# Mutating a minibinder against aspartate-semialdehyde dehydrogenase

The target was aspartate-semialdehyde dehydrogenase from Mycolicibacterium psychrotolerans.

Target sequence: MYVDEDSSPVRVALIGCTGLLGDVIASSLRAEPGLMVVASVPLLASDSDIAALDADIVVWNAADEQRIAEWLNGYVPTSRVLAITTDGQGAALWELIPHRIELGALSPQSLVETIRGARVGPS

Starting binder: SAILEMVKGYKDEKSLEKGLKMFESLYDKYADRIKNGEASEEDLREFELIQSALIMIKEMLIEVRREHN

Predicted structure:
């Protein structure tokens, strides 16, 4: 007999999970042990209300990924976002995590090069 | 459609049975909307998808059960 070491469920918030695809998503998640749907709000819910849901992951049906990017940058939530796009034909996982790069010993040249390159990755 | 692709992802008898129960519940929900005159055009199209999913799941269950004899 094995005991599950992690008894805390993953808390899921649903955004815009209406219509058939949304109903299937919600029903599938509610049937799974280890997941708990803590909220289900309409797509028109305000960004601040979504941030307040305190979920581990937000499943965002009919996602506007620009809105998701702005939400992540504006509220800096601890939640990940599972965006469902293209009428259920596409999905993307969004997360905001720290990225630390070890640079080693610093020189004036490496300092300047690092700072100049900071714009290359993110926009 | 994404719904029918999800149904194709059911891999064993247990998952097919869970899917059957779920789509039967959705069938009843949408059928009630239609009977009560509350169904939108989208509800009617979605009801057709539910029916297709149920047919597919039932056929897959027959096949899986035959393989297990």
């Amino acid at each position: 007999m094995y005991v599950d070491e992690d008894s805390s469920p993953v808390r899921v918030a649903l955004i815009g999970c209406t219509g058939l695809l949304g109903d299937v998503i919600a029903s599938s998640l509610r049937a799974e042990p280890g997941l708990m749907v803590v909220a289900s709000v309409p797509l028109l819910a305000s960004d601040s209300d979504i941030a307040a849901l305190d979920a581990d992951i937000v499943v965002w049906n009919a996602a506007d990924e620009q809105r998701i990017a702005e939400w992540l940058n504006g509220y800096v939530p601890t939640s990940r976002v599972l965006a469902i796009t293209t009428d259920g034909q596409g999905a993307a996982l969004w997360e905001l995590i720290p990225h630390r790069i070890e640079l080693g010993a610093l020189s004036p040249q490496s300092l300047v090069e690092t700072i100049r390159g900071a714009r290359v990755g993110p926009s | 459609s994404a719904i029918l692709e999800m149904v194709k992802g059911y891999k064993d008898e247990k998952s097919l049975e869970k899917g059957l129960k779920m789509f039967e519940s959705l069938y009843d929900k949408y059928a009630d909307r239609i009977k009560n005159g509350e169904a939108s055009e989208e509800d009617l199209r979605e009801f057709e998808l539910i029916q297709s999913a149920l047919i597919m799941i039932k056929e897959m269950l027959i096949e899986v059960r035959r393989e297990h004899n």

All structures and outcomes here came from computational prediction, and none was tested at the bench.

## 1. Candidate F23N

The F23N mutation ranked far worse than the starting design. Phe23, in the binder's second helix, had rested against target Val24, and with asparagine there the binder could not be placed reliably on the target. A small polar amide was probably a poor substitute for a large ring beside a hydrophobic valine. Phe23 stayed.

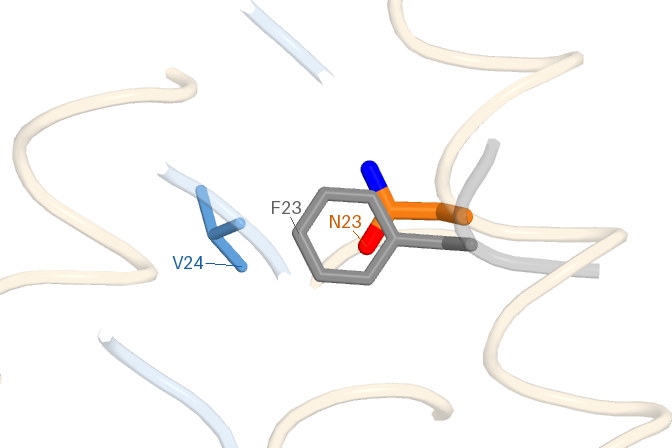
Binder mutation F23N, with the old side chain in gray, the new one in orange and target Val24 in blue. Throughout, dashed lines are the polar contacts of just the one model drawn; the text goes by what most predictions agree on, which may be fewer bonds.

## 2. Candidate A2L, K29L

Together, A2L and K29L were predicted to be severely damaging and were dropped. Binder Ala2, in the first helix, had touched target Gly88, while binder Lys29, in the second, had formed a salt bridge with target Asp23. The mutant gave no dependable bound arrangement. Leucine cannot pair with a carboxylate, so losing the salt bridge was a plausible cause, though neither mutation was tested alone.

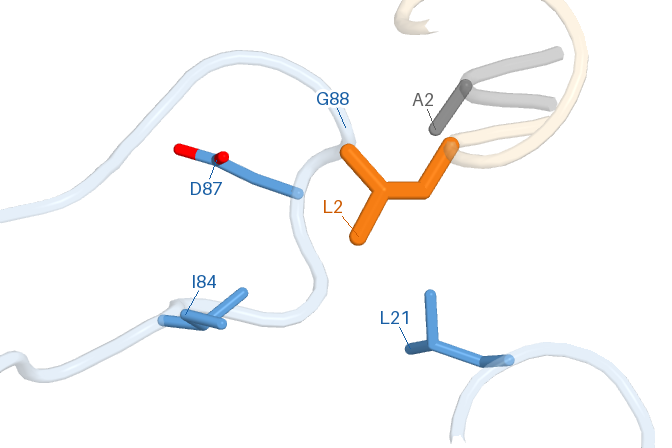
The binder's A2L site with target Leu21, Ile84, Asp87 and Gly88.

## 3. Candidate K8R, S40T

With K8R and S40T, the ranking hardly moved. Binder position 8, in the first helix, and position 40, in a loop, made no lasting contact with the target before or after these conservative swaps. The starting sequence remained the best design so far.

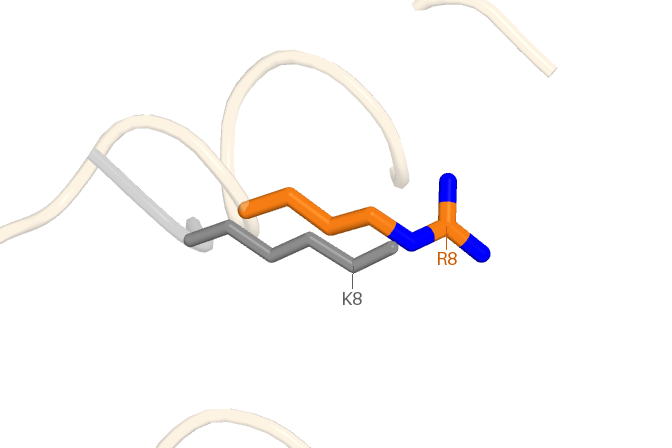
K8R on the binder, with no target residue near enough to draw.

## 4. Candidate F23I

F23I ranked far lower than the starting design and was discarded. Where binder Phe23 had met target Val24, isoleucine left the binder's whole placement uncertain. Since isoleucine is also nonpolar, hydrophobicity alone seemed insufficient. The ring's size and flat shape may have mattered, either for covering the target or for supporting the binder's own fold.

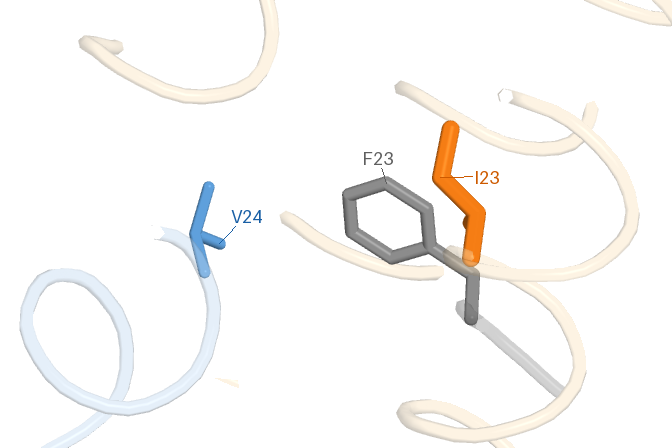
The binder's F23I mutation beside target Val24.

## 5. Candidate F23V, I50M

Combining F23V with I50M was predicted to be highly damaging, and neither was kept. Binder Phe23 had contacted target Val24, and Ile50, in the binder's third helix, had contacted target Leu20. No trustworthy complex emerged for the mutant. Given the earlier replacements of Phe23, losing the ring could have been enough, which left the effect of methionine unknown.

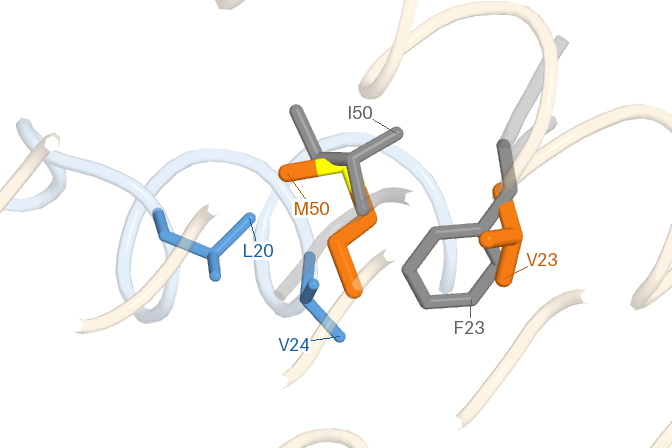
Binder mutations I50M and F23V with target Leu20 and Val24.

## 6. Candidate L26F, E46D

The candidate carrying L26F and E46D ranked better and became the best design so far. In the binder's second helix, Leu26 had reached only target Asp23, whereas Phe26 lay across Leu20, Asp23, Val24 and Ser27 of the target helix.

In the binder's third helix, the shorter Asp46 kept the glutamate's packing and hydrogen bond to the backbone at target Leu20, but no longer touched target Gly19. A broad ring spanning successive helical turns was the likelier source of the gain, although the two mutations were not separated.

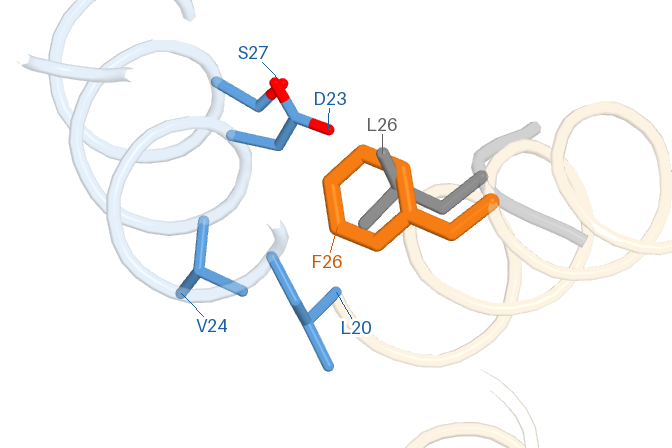
Binder mutation L26F among target Leu20, Asp23, Val24 and Ser27.

## 7. Candidate A2L, Y30F

A2L paired with Y30F ranked lower than the best design so far and was set aside. Binder Ala2 had touched target Gly88 and Gln89. Leucine there met target Leu21, Ile84 and Gly88, and its backbone hydrogen-bonded to that of Gly88.

In the binder's second helix, however, Tyr30 had hydrogen-bonded to target Asp23 and the Leu20 backbone, and Phe30 held no steady contact. Binder Asp46 also lost its bond to that backbone. Removing the tyrosine hydroxyl may have undone a polar network worth more than the leucine's new packing.

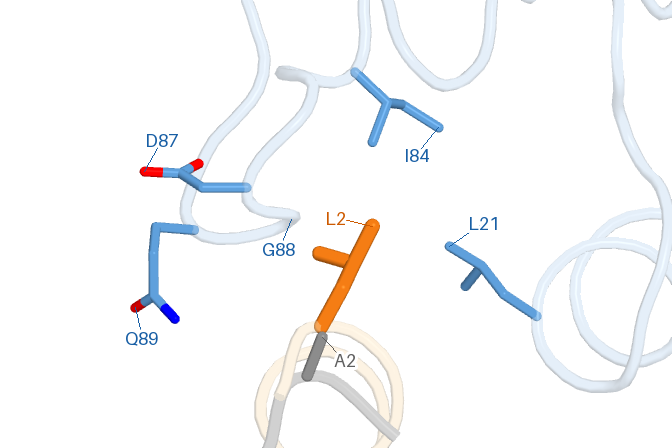
A2L on the binder, shown with target Leu21, Ile84, Asp87, Gly88 and Gln89.

## 8. Candidate M6F

On its own, M6F was predicted to be advantageous, so it was carried forward. Position 6, in the binder's first helix, leaned on target Val24 both as methionine and as phenylalanine, so no new partner explained the gain. Perhaps the rigid ring filled the space beside the valine better than a flexible chain did.

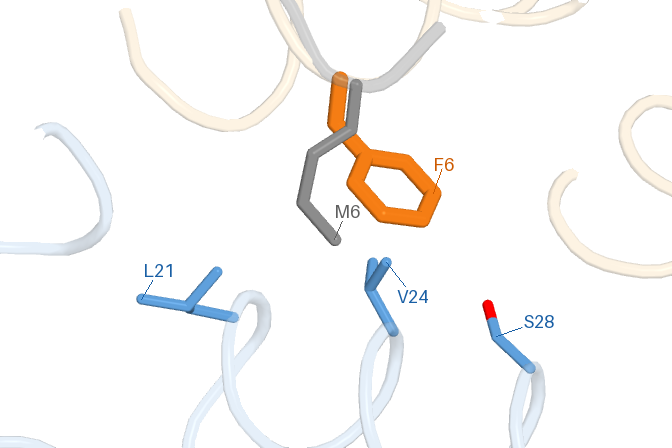
The binder's M6F site with target Leu21, Val24 and Ser28.

## 9. Candidate M22F, F26Y

Adding M22F and F26Y made the design rank worse, and both were dropped. In the binder's second helix, Phe22 reached target Asp23 and Val24 as well as Ser27, the methionine's partner, and binder Phe6 picked up target Ser28.

Binder Tyr26 stayed on target Leu20 and Asp23, hydrogen-bonding to the latter, but gave up Val24 and Ser27. The salt bridge from binder Lys29 to target Asp23 also disappeared. Two enlarged side chains a helical turn apart may have crowded each other out of a better arrangement.

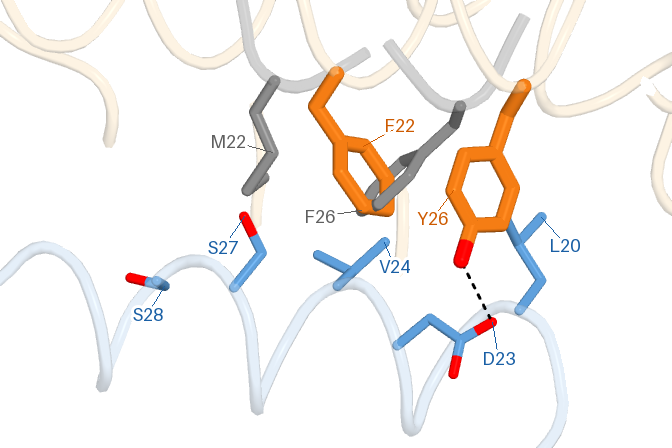
Binder mutations F26Y and M22F with target Leu20, Asp23, Val24, Ser27 and Ser28.

## 10. Candidate F6L

F6L was predicted to be damaging. Binder Phe6 had sat against target Val24, which leucine only grazed. This fitted the idea that the position needed a side chain large enough to span the gap, and phenylalanine was retained.

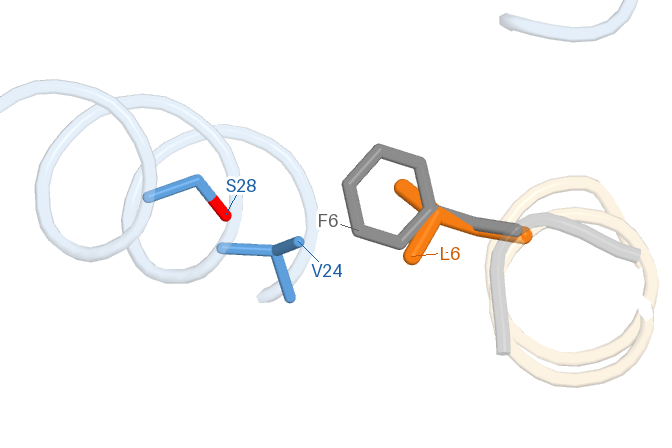
F6L on the binder, alongside target Val24 and Ser28.

## 11. Candidate D32N, E42Q

The pair D32N and E42Q was predicted to be tolerated, ranking about level with the best design so far, and was not adopted. Binder positions 32 and 42, in the second and third helices, had no consistent target partner as acids or as amides. Their negative charges apparently contributed little.

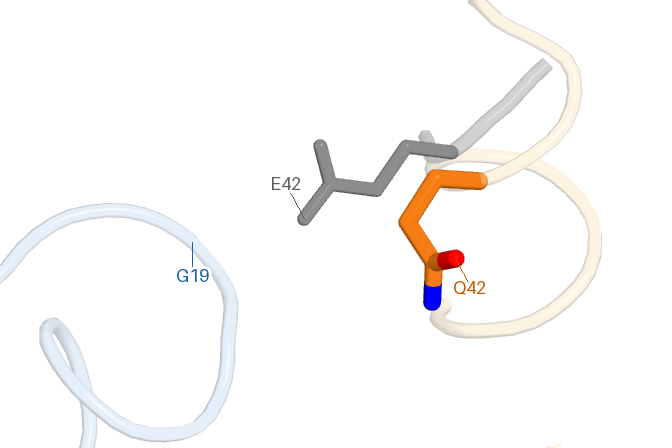
The binder's E42Q mutation with target Gly19.

## 12. Candidate F26Y, E42D

F26Y, this time with E42D, ranked lower and was not kept. Binder Tyr26 preserved the packing against target Leu20, Asp23 and Val24. It exchanged packing on target Ser27 for a hydrogen bond and also bonded to the backbone of Asp23 and Val24. Binder position 42 stayed out of steady contact, making tyrosine the likelier culprit. Burying a hydroxyl means stripping away its water, a cost the new bonds may not have repaid.

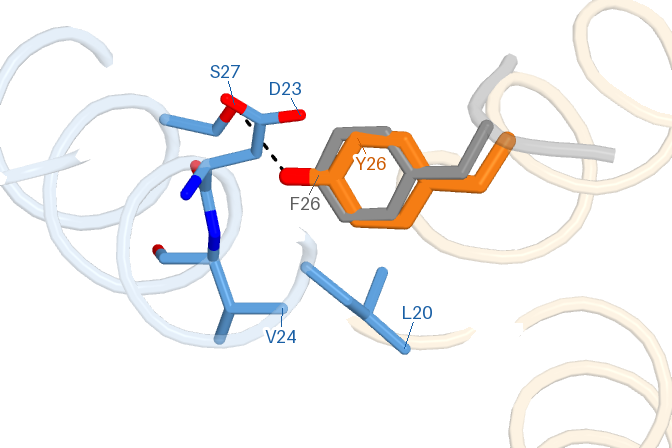
Binder mutation F26Y with target Leu20, Asp23, Val24 and Ser27.

## 13. Candidate A2F, F26K

With A2F and F26K, the design ranked far worse, so both were discarded. Binder Phe2 kept the alanine's contact with target Gly88 and added Leu21. Binder Lys26 touched target Asp23 and hydrogen-bonded to Ser27, but lost the ring's contacts with Leu20 and Val24. Placing a charge where a ring had covered these hydrophobic residues probably hurt, though a bulky Phe2 could have contributed.

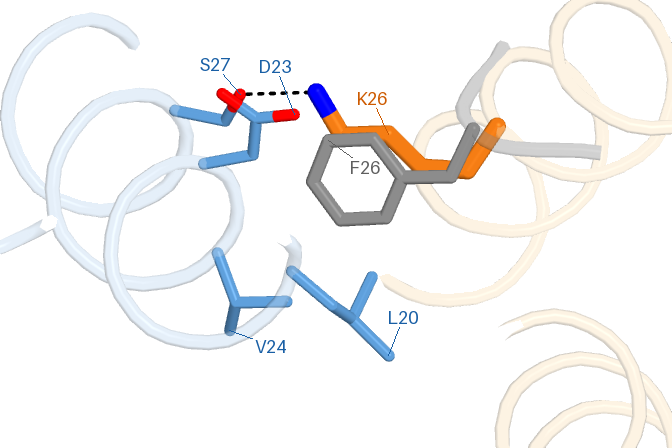
The binder's F26K site with target Leu20, Asp23, Val24 and Ser27.

## 14. Candidate D32K

The charge reversal D32K left the ranking essentially unchanged. Neither aspartate nor lysine at binder position 32 engaged the target steadily, which again suggested that charge mattered little there. The best design so far kept Asp32.

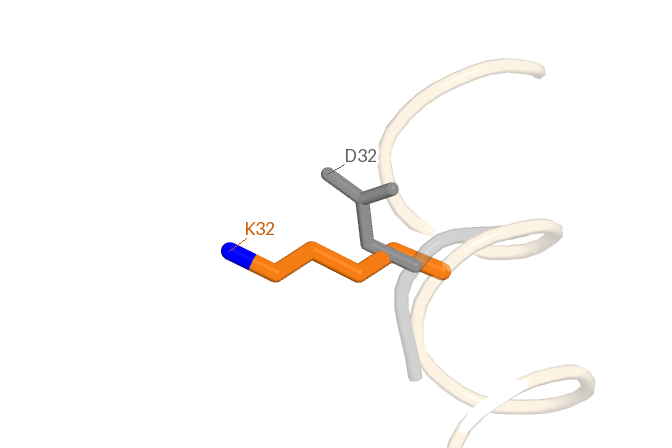
D32K on the binder, too far from the target for any of its residues to appear.

## 15. Candidate I3N

I3N ranked worse than the best design so far. Ile3, in the binder's first helix, had nestled against target Leu20, Leu21 and Val24. Asparagine merely brushed target Asp87 and Gln89, and neighboring binder Ala2 lost contact with target Gly88. The amide presumably could not hold this end of the helix on the hydrophobic patch, and Ile3 stayed.

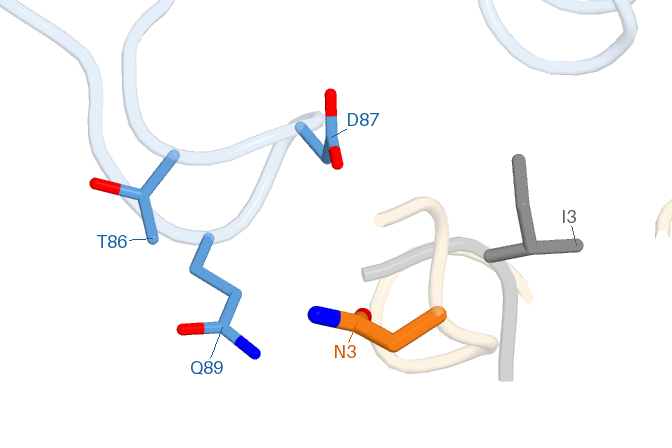
I3N with target Thr86, Asp87 and Gln89, showing the old binder superimposed on the new pose.

## 16. Candidate A31G, E38T

A31G and E38T together ranked higher, and both entered the best design so far. Neither binder position 31, in the second helix, nor position 38, in a loop, held a target contact before or after. Nearby, binder Tyr30 regained its hydrogen bond to the target's Leu20 backbone, which had been present in earlier models. A subtle adjustment of the helix and loop was possible, but the contacts did not show how, or which mutation was responsible.

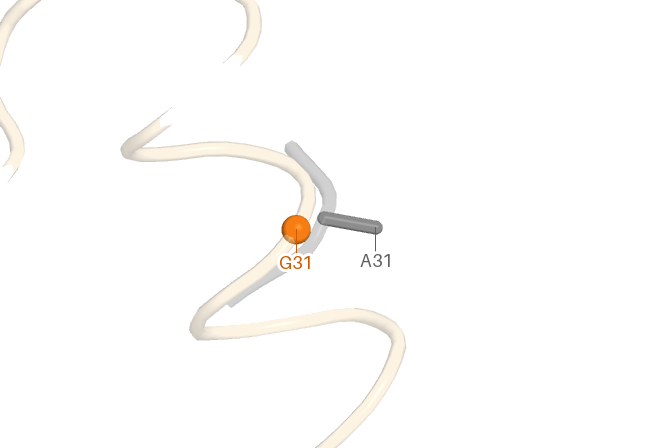
The binder's A31G site, with no target residue within drawing distance.

## 17. Candidate F6I, D46N

The combination of F6I and D46N was predicted to be damaging and was rejected. Binder Ile6 still met target Val24. Binder Asn46 still touched target Leu20 but lacked the aspartate's hydrogen bond to its backbone, and binder Phe26 slipped off target Ser27. A carboxylate generally accepts a backbone NH hydrogen bond more strongly than an amide does, so that change, the smaller side chain at position 6, or both could have been responsible.

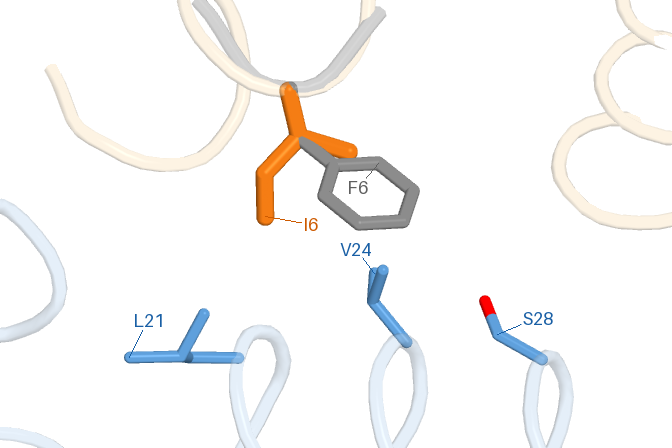
F6I on the binder with target Leu21, Val24 and Ser28.

## The resulting design and what the predictions favored

The best design overall was candidate 16, carrying M6F, L26F, A31G, E38T and E46D. It ranked far better than the start, and its interface was predicted with confidence.

Final binder: SAILEFVKGYKDEKSLEKGLKMFESFYDKYGDRIKNGTASEEDLRDFELIQSALIMIKEMLIEVRREHN

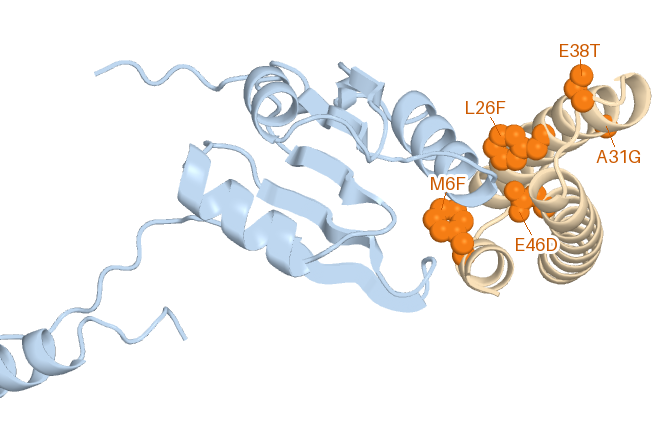
The whole final complex, with the target in pale blue, the binder in pale orange and side chains that differ from the start as orange spheres.

The predictions favored hydrophobic cover over target Leu20, Leu21 and Val24, supplied by all three binder helices. Binder Ile3 lay on Leu20 and Leu21, binder Leu49 and Ile50 on Leu20, and binder Phe6, Met22 and Phe23 on Val24. Binder Phe26 stretched from target Leu20 to Ser27. Phenylalanine was the preferred residue among those tried at binder positions 6, 23 and 26.

They also favored specific polar partners beside that patch: binder Lys29 in a salt bridge with target Asp23, binder Tyr30 hydrogen-bonded to Asp23 and the Leu20 backbone, and an acid at binder position 46 bonded to the same backbone.

The changes to avoid, by these predictions, were smaller side chains in place of binder Phe6 or Phe23 and a polar one in place of Ile3. Paired mutations also argued against a hydroxyl or charge at binder position 26, and against removing the polar partners. Added bulk at binder positions 2 and 22 made new contacts without rescuing those candidates, while the swaps tried at 8, 32, 40 and 42 made little difference.